The nanobody covered a surface of acetone carboxylase from Agrococcus casei made of a helix face, neighbouring strand tryptophans and flanking loops. CDR2 lay along one loop, CDR3 reached across aromatic and basic side chains, and CDR1 met the helix. All structures and outcomes here were computed rather than measured, reflecting how a predictive model rated each variant's interface.

Target: MTMLGFGSTPTYPQCSKTACREEAKWVVNWRNPKIHDADRIKQWAACDDHRDELYDFVAARDFPVSITPFGIEVSEI

Starting nanobody: DVQLVESGGGLVQAGGSLRVSCAASGRTSSLAAMGWFRQAPGKEREFVAAIGLFVIEIYYADSVKGRFTISRDSAKNTVYLQMNSLKPEDTAVYYCAASLNIDGDYIRGTSFYDYWGQGTQVTVSS

This is the structural model for those sequences.
Amino acid sequence: MTMLGFGSTPTYPQCSKTACREEAKWVVNWRNPKIHDADRIKQWAACDDHRDELYDFVAARDFPVSITPFGIEVSEI
Amino acid sequence: DVQLVESGGGLVQAGGSLRVSCAASGRTSSLAAMGWFRQAPGKEREFVAAIGLFVIEIYYADSVKGRFTISRDSAKNTVYLQMNSLKPEDTAVYYCAASLNIDGDYIRGTSFYDYWGQGTQVTVSS
Repeated sequence: MTMLGFGSTPTYPQCSKTACREEAKWVVNWRNPKIHDADRIKQWAACDDHRDELYDFVAARDFPVSITPFGIEVSEI
Repeated sequence: DVQLVESGGGLVQAGGSLRVSCAASGRTSSLAAMGWFRQAPGKEREFVAAIGLFVIEIYYADSVKGRFTISRDSAKNTVYLQMNSLKPEDTAVYYCAASLNIDGDYIRGTSFYDYWGQGTQVTVSS
């Protein structure tokens, strides 16, 4: 008997906030504009409760940041 | 305006265990990570372990994986380093460090860290 979905099962992302175990519904997309290789986009997963907090943490540093629903592709920020 | 205070260092026999801790105080709300470095006499300061304070990240130096565990108290900005199976080569001053930088790709480098403690001596005798 094998588990259904091994290797192909979609994973539910967990909120990136420490100690949070809620399902992520949002992505906080950001980059560090001061670092050459940071032109690539960094992503944190966020639940409803932590979405704005994760966003604000990045925004306080004046880094480019946006919120998208989970599953949306972001190519630039 | 962030102060880091290490505690828990001391003398221990090889094969033994020791736990060091680091408490951050002051304007800690913007801290993104804390970590441990160590420096033996005549050597460069080297990365030991780090943990994310805001988002989940944990890293270890290869030389301590499986023996050391970094953890945090979720109610405080306090991190711990549990050191098991200690060897004489682990003898060093252990420094706590803290960072405002959220780019965890660089968490192993000393330049990632904005604040440093004064260190606590760990001595492992054979």

Numbering is sequential along each chain, not an antibody scheme. Edited residues are always the binder's.

## Round 1: I56->Y

In CDR2, I56 lay against target T18 and shared a backbone hydrogen bond with S16. I56->Y ranked higher than the start and became the current lead. Tyrosine kept both contacts. Elsewhere, binder D103 met target W30 but lost its salt bridge to K42, and binder R72 lost its bond to T18. These mixed changes left the gain unexplained.

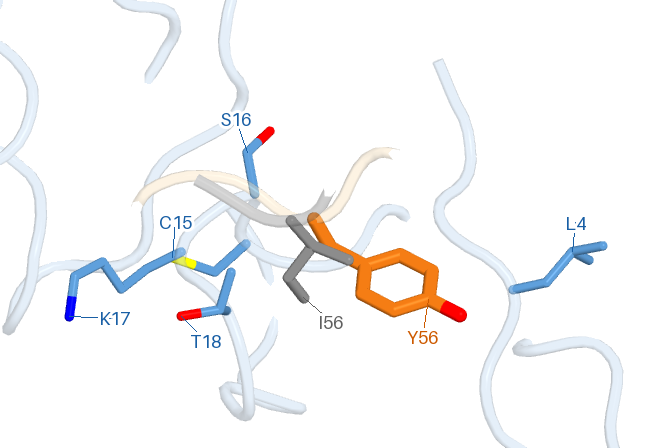
I56->Y near target S16 and T18, with the old side chain gray, the new one orange and target residues blue. These views use one predicted model apiece and draw its polar contacts as dashes; a bond that most other predictions lack is treated as absent in the text.

## Round 2: F54->L

F54 in CDR2 sat among target K17, W44, E53, L54 and F57, its backbone bonded to that of T18. F54->L ranked about level with the current lead and was not kept. Leucine retained everything except E53, suggesting that this largely hydrophobic pocket did not require a ring.

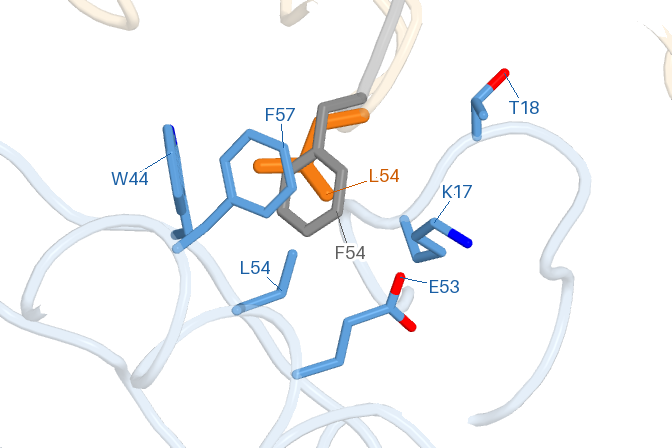
F54->L with target K17, W44, E53, L54 and F57.

## Round 3: L53->F + Y106->R

L53 in CDR2 grazed target T18, while Y106 in CDR3 rested on I35. With L53->F + Y106->R, the design came out far behind in the prediction. The model could not place it reliably. Added bulk in CDR2 or a charge beside hydrophobic I35 might have been responsible, but the edits could not be separated.

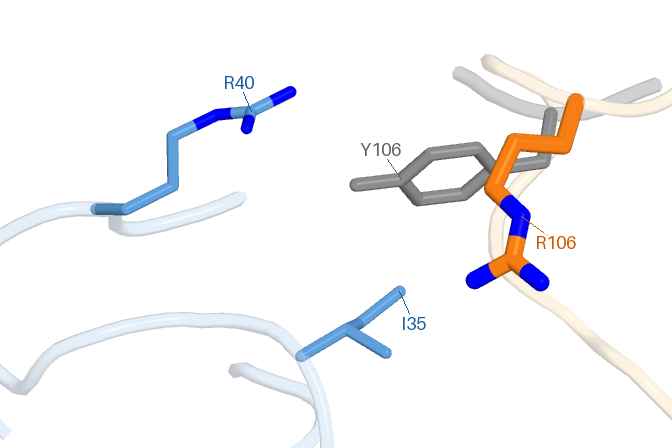
Y106->R near target I35 and R40.

## Round 4: D105->W

D105 in CDR3 formed salt bridges with target R40 and K42. D105->W ranked far lower. No dependable binding arrangement emerged, probably because a bulky, neutral ring could not replace a carboxylate between positive charges.

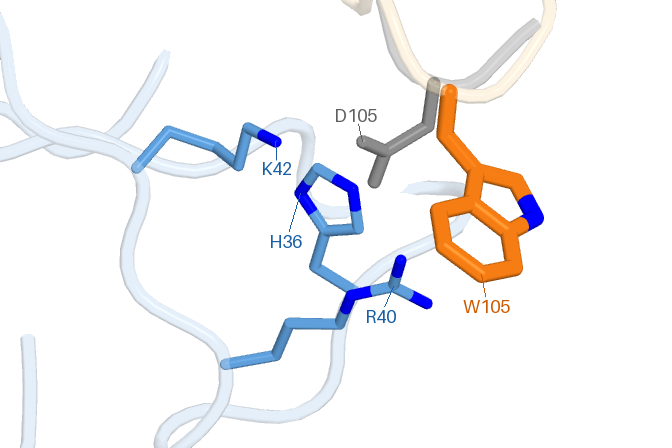
D105->W laid onto the earlier design's pose, with target H36, R40 and K42.

## Round 5: L100->D

L100 in CDR3 made a backbone hydrogen bond to target R61. L100->D came out ahead in the prediction and was carried forward. The bond persisted, and binder D103 regained its salt bridge with target K42. Aspartate 100 formed no salt bridge itself, so shedding leucine's bulk may have mattered more than adding charge.

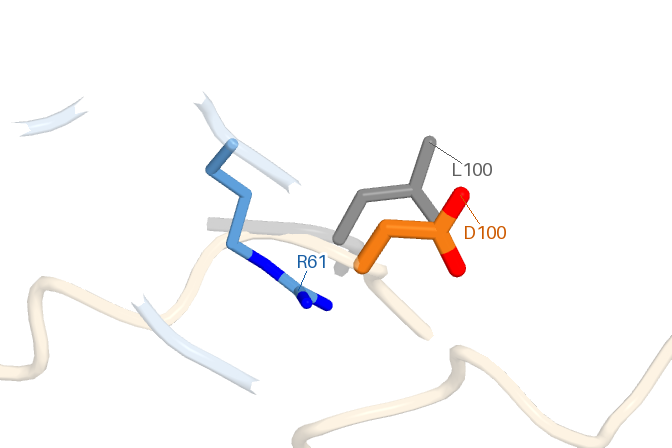
L100->D beside target R61.

## Round 6: L53->I + I102->V

L53 had only slight contact with target T18, whereas I102 in CDR3 nestled among W30, W44, F57, V58, R61 and F63. Together, L53->I + I102->V ranked lower. Binder residues 53 to 56 gained backbone hydrogen bonds to T18, but valine no longer reached V58 or R61, and binder D103 left W30. An underfilled pocket was a plausible cause, though neither edit was tested alone.

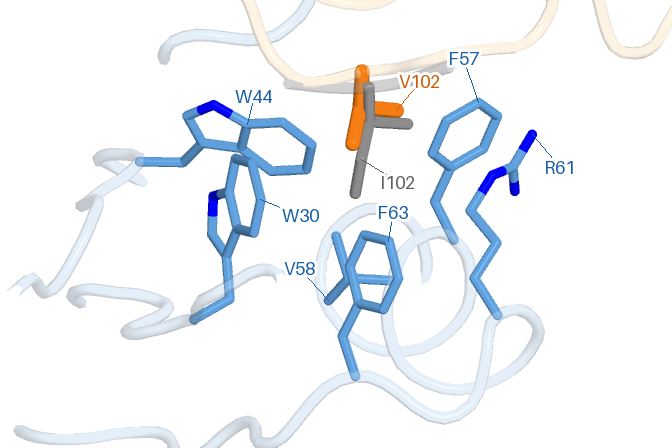
I102->V with target W30, W44, F57, V58, R61 and F63.

## Round 7: V55->I

V55 in CDR2 touched target S16 and W44. V55->I ranked higher, giving a new lead. Isoleucine kept those contacts and also reached target L54, while binder Y56 settled against T18. The extra carbon probably filled more of the hydrophobic space beside the helix.

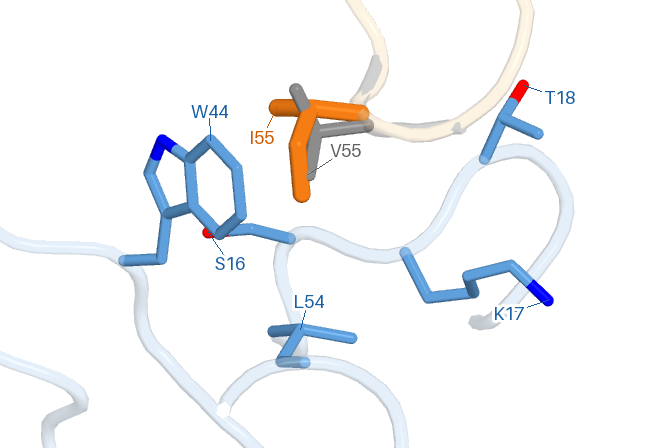
V55->I near target S16, W44 and L54.

## Round 8: L53->V + Y56->R

L53 still skimmed target T18, and Y56 leaned on T18 with its backbone bonded to S16. The pair L53->V + Y56->R came out ahead in the prediction, and both edits were kept. Valine remained marginal to the interface. Arginine preserved the S16 bond and added hydrogen bonds to the backbone of target C15, K17 and C20. Its long donor side chain seemed suited to that loop, but this round could not divide the credit.

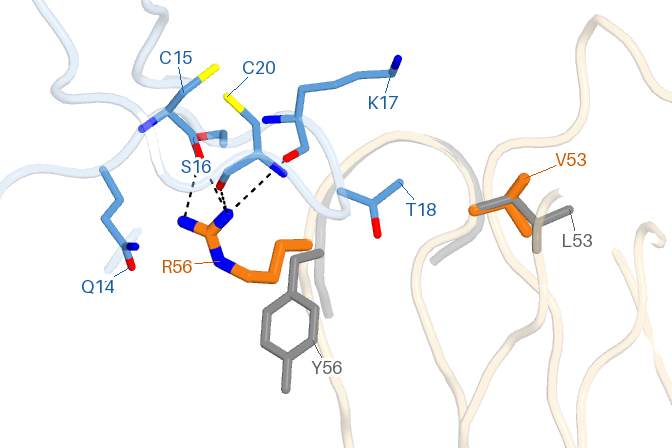
L53->V + Y56->R with target C15, S16, K17, T18 and C20.

## Round 9: F54->Y

F54 occupied the pocket formed by target K17, W44, E53, L54 and F57. F54->Y fell far behind the current lead in the prediction. Tyrosine hydrogen-bonded to E53 but lost W44, and binder I55 lost target L54. Accommodating the hydroxyl probably drew CDR2 away from its hydrophobic partners.

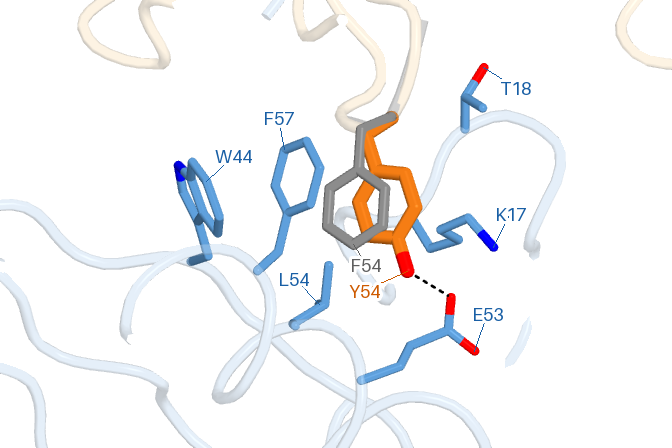
F54->Y with target W44, E53, L54 and F57.

## Round 10: I102->P

I102 contacted target W30, W44, F57, V58, R61 and F63. After I102->P the ranking was essentially unchanged, and isoleucine stayed. Proline gave up only V58, so its compact nonpolar ring apparently served the aromatic pocket about as well.

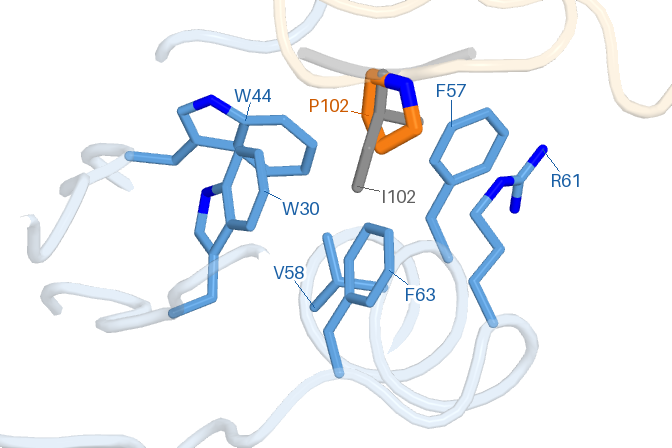
I102->P among target W30, W44, F57, V58, R61 and F63.

## Round 11: G52->S

G52 in CDR2 only brushed target T18. G52->S ranked far lower. Serine found no consistent partner, while binder F54 lost target W44 and binder I55 lost target L54. A side chain here probably distorted the loop that positioned them.

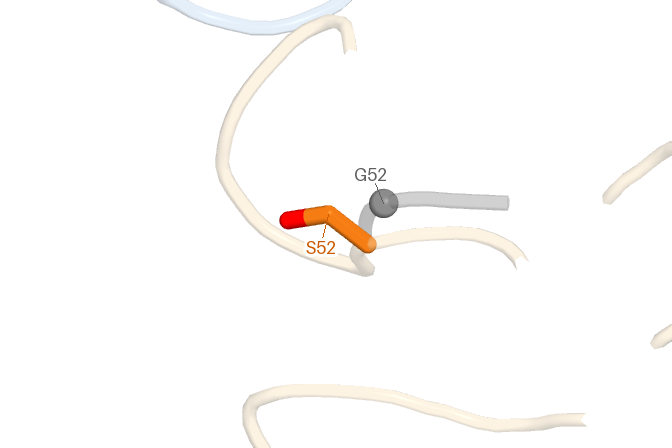
G52->S, with no target residue close enough to be drawn.

## Round 12: F54->W

F54 lay against target W44 and L54, as well as K17, E53 and F57. The prediction put F54->W far behind. Tryptophan kept the latter group and the backbone bond to T18 but lost W44 and L54, suggesting that it was too large to seat fully.

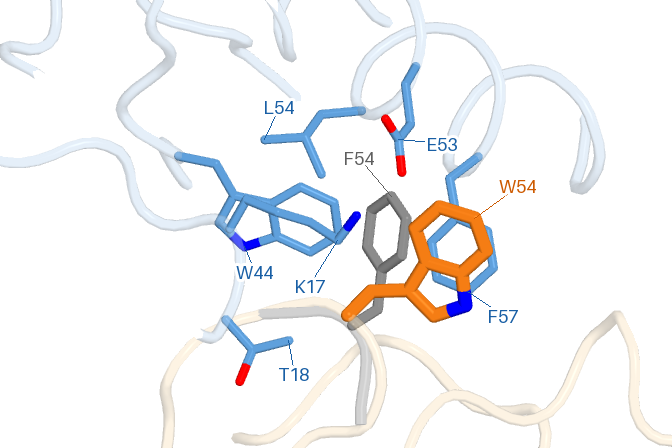
F54->W with target K17, W44, E53, L54 and F57.

## Round 13: Y106->F

Y106 in the current lead rested on target I35 and H36. Y106->F ranked much the same and was not adopted. Phenylalanine kept both contacts, so the hydroxyl appeared dispensable.

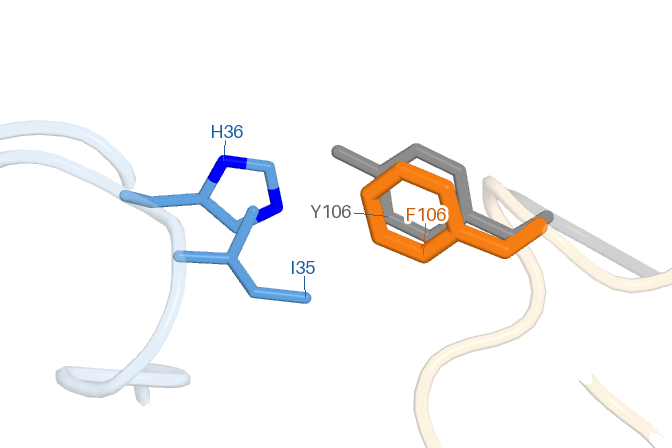
Y106->F beside target I35 and H36.

## Round 14: R56->H

R56 hydrogen-bonded to the backbone of target C15, K17 and C20, and its own backbone paired with S16. R56->H came out even in the prediction, so arginine remained. Histidine kept the S16 bond and lay against T18 instead. Arginine's extra bonds were apparently replaceable.

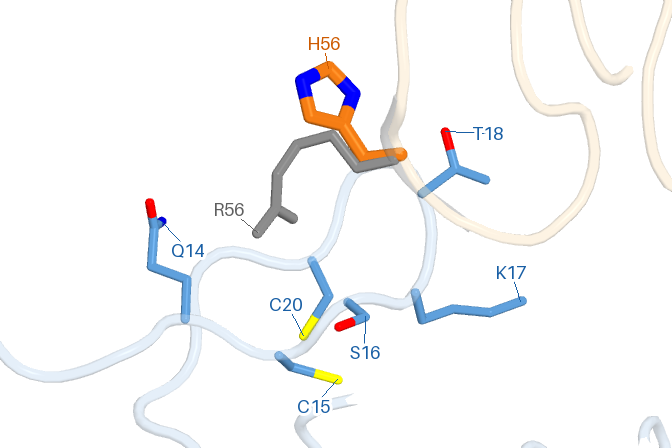
R56->H near target C15, S16, K17, T18 and C20.

## Round 15: D100->A

D100 met target R61 through a backbone hydrogen bond. D100->A ranked higher and became the current lead. Alanine made the same bond, so the contacts did not explain the gain. The progression from leucine to aspartate to alanine suggested that a small side chain suited this position, with no charge needed.

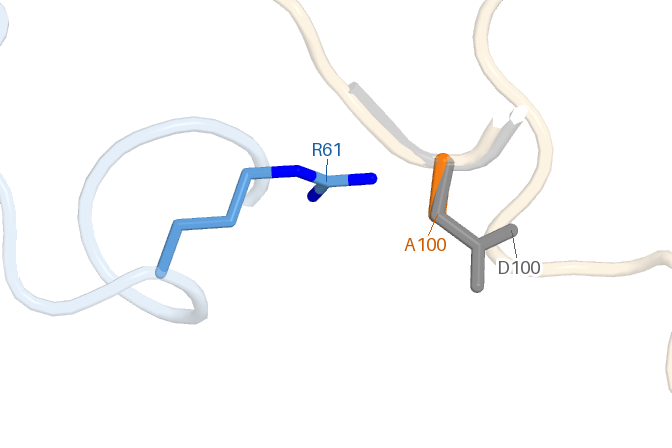
D100->A beside target R61.

## Round 16: F54->I

F54 spanned target K17, W44, E53, L54 and F57. With F54->I, the design came out behind in the prediction. Isoleucine held only K17, F57 and the backbone bond to T18. Branching close to the backbone probably denied it the reach to W44 that leucine had managed.

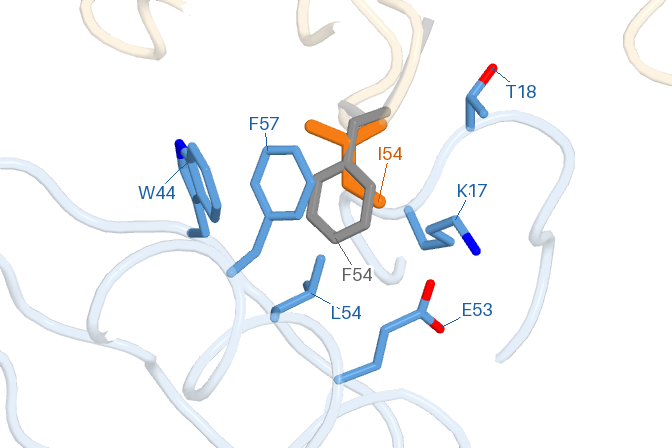
F54->I with target K17, W44, E53, L54 and F57.

## Round 17: S29->G + G52->A

S29 in CDR1 lightly touched target F57, as G52 did T18. S29->G + G52->A ranked far lower. Glycine 29 had no lasting contact, and alanine stayed just in reach of T18. Binder residues 53 to 55 gained backbone bonds to T18, but F54 lost target W44 and I55 lost target L54. The same losses with G52->S pointed toward position 52, although S29->G may have contributed.

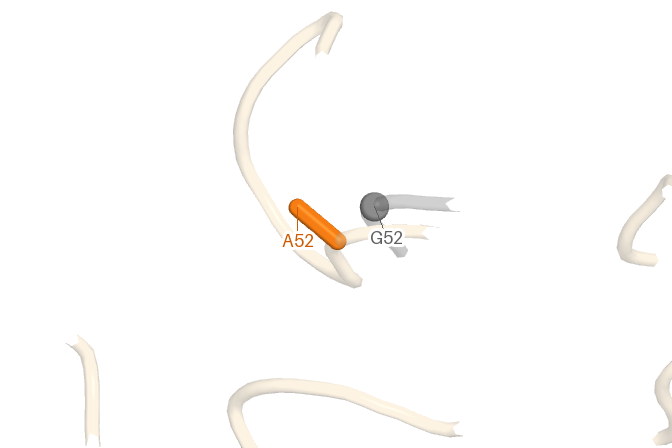
G52->A, with no target residue near enough to be shown.

## Round 18: V53->L

V53 sat at the interface's edge, just meeting target T18. V53->L ranked lower, and valine stayed. Leucine was equally peripheral, and binder D105 gained a hydrogen bond to target H36, so the contacts offered no explanation. This reversal suggested that valine had contributed in round 8, perhaps by shaping CDR2.

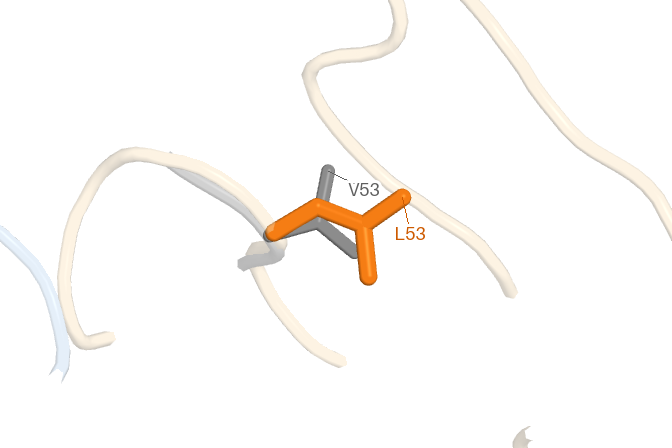
V53->L, with no target residue close enough to appear.

## The best design

The round 15 design was the best overall, carrying L53->V + V55->I + I56->R + L100->A. It ranked far higher than the start, with a confidently predicted interface.

Final nanobody: DVQLVESGGGLVQAGGSLRVSCAASGRTSSLAAMGWFRQAPGKEREFVAAIGVFIREIYYADSVKGRFTISRDSAKNTVYLQMNSLKPEDTAVYYCAASANIDGDYIRGTSFYDYWGQGTQVTVSS

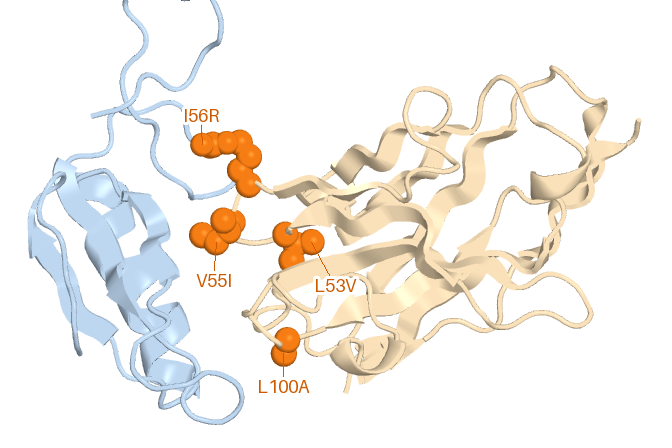
The final complex, with the target pale blue, the binder pale orange and side chains differing from the start as orange spheres.

## What this target wants

The predictions favored hydrophobic side chains fitted closely around target W44 and F57. Binder position 54 took phenylalanine or leucine, position 55 preferred isoleucine to valine, and position 102 accepted isoleucine or proline. Glycine at 52 and valine at 53 appeared to support the CDR2 fit.

Around that core, the favored designs kept aspartates at 103 and 105 facing target K42 and, for 105, R40. Tyrosine or phenylalanine at 106 covered target I35. Backbone bonds tied binder S30 and position 100, best as alanine, to target R61, and position 56, arginine or histidine, to S16.

The predictions argued against tyrosine, tryptophan or isoleucine at 54, a side chain at 52, and tryptophan in place of D105. Extra hydrogen bonds did not rescue any variant in which position 54 lost target W44.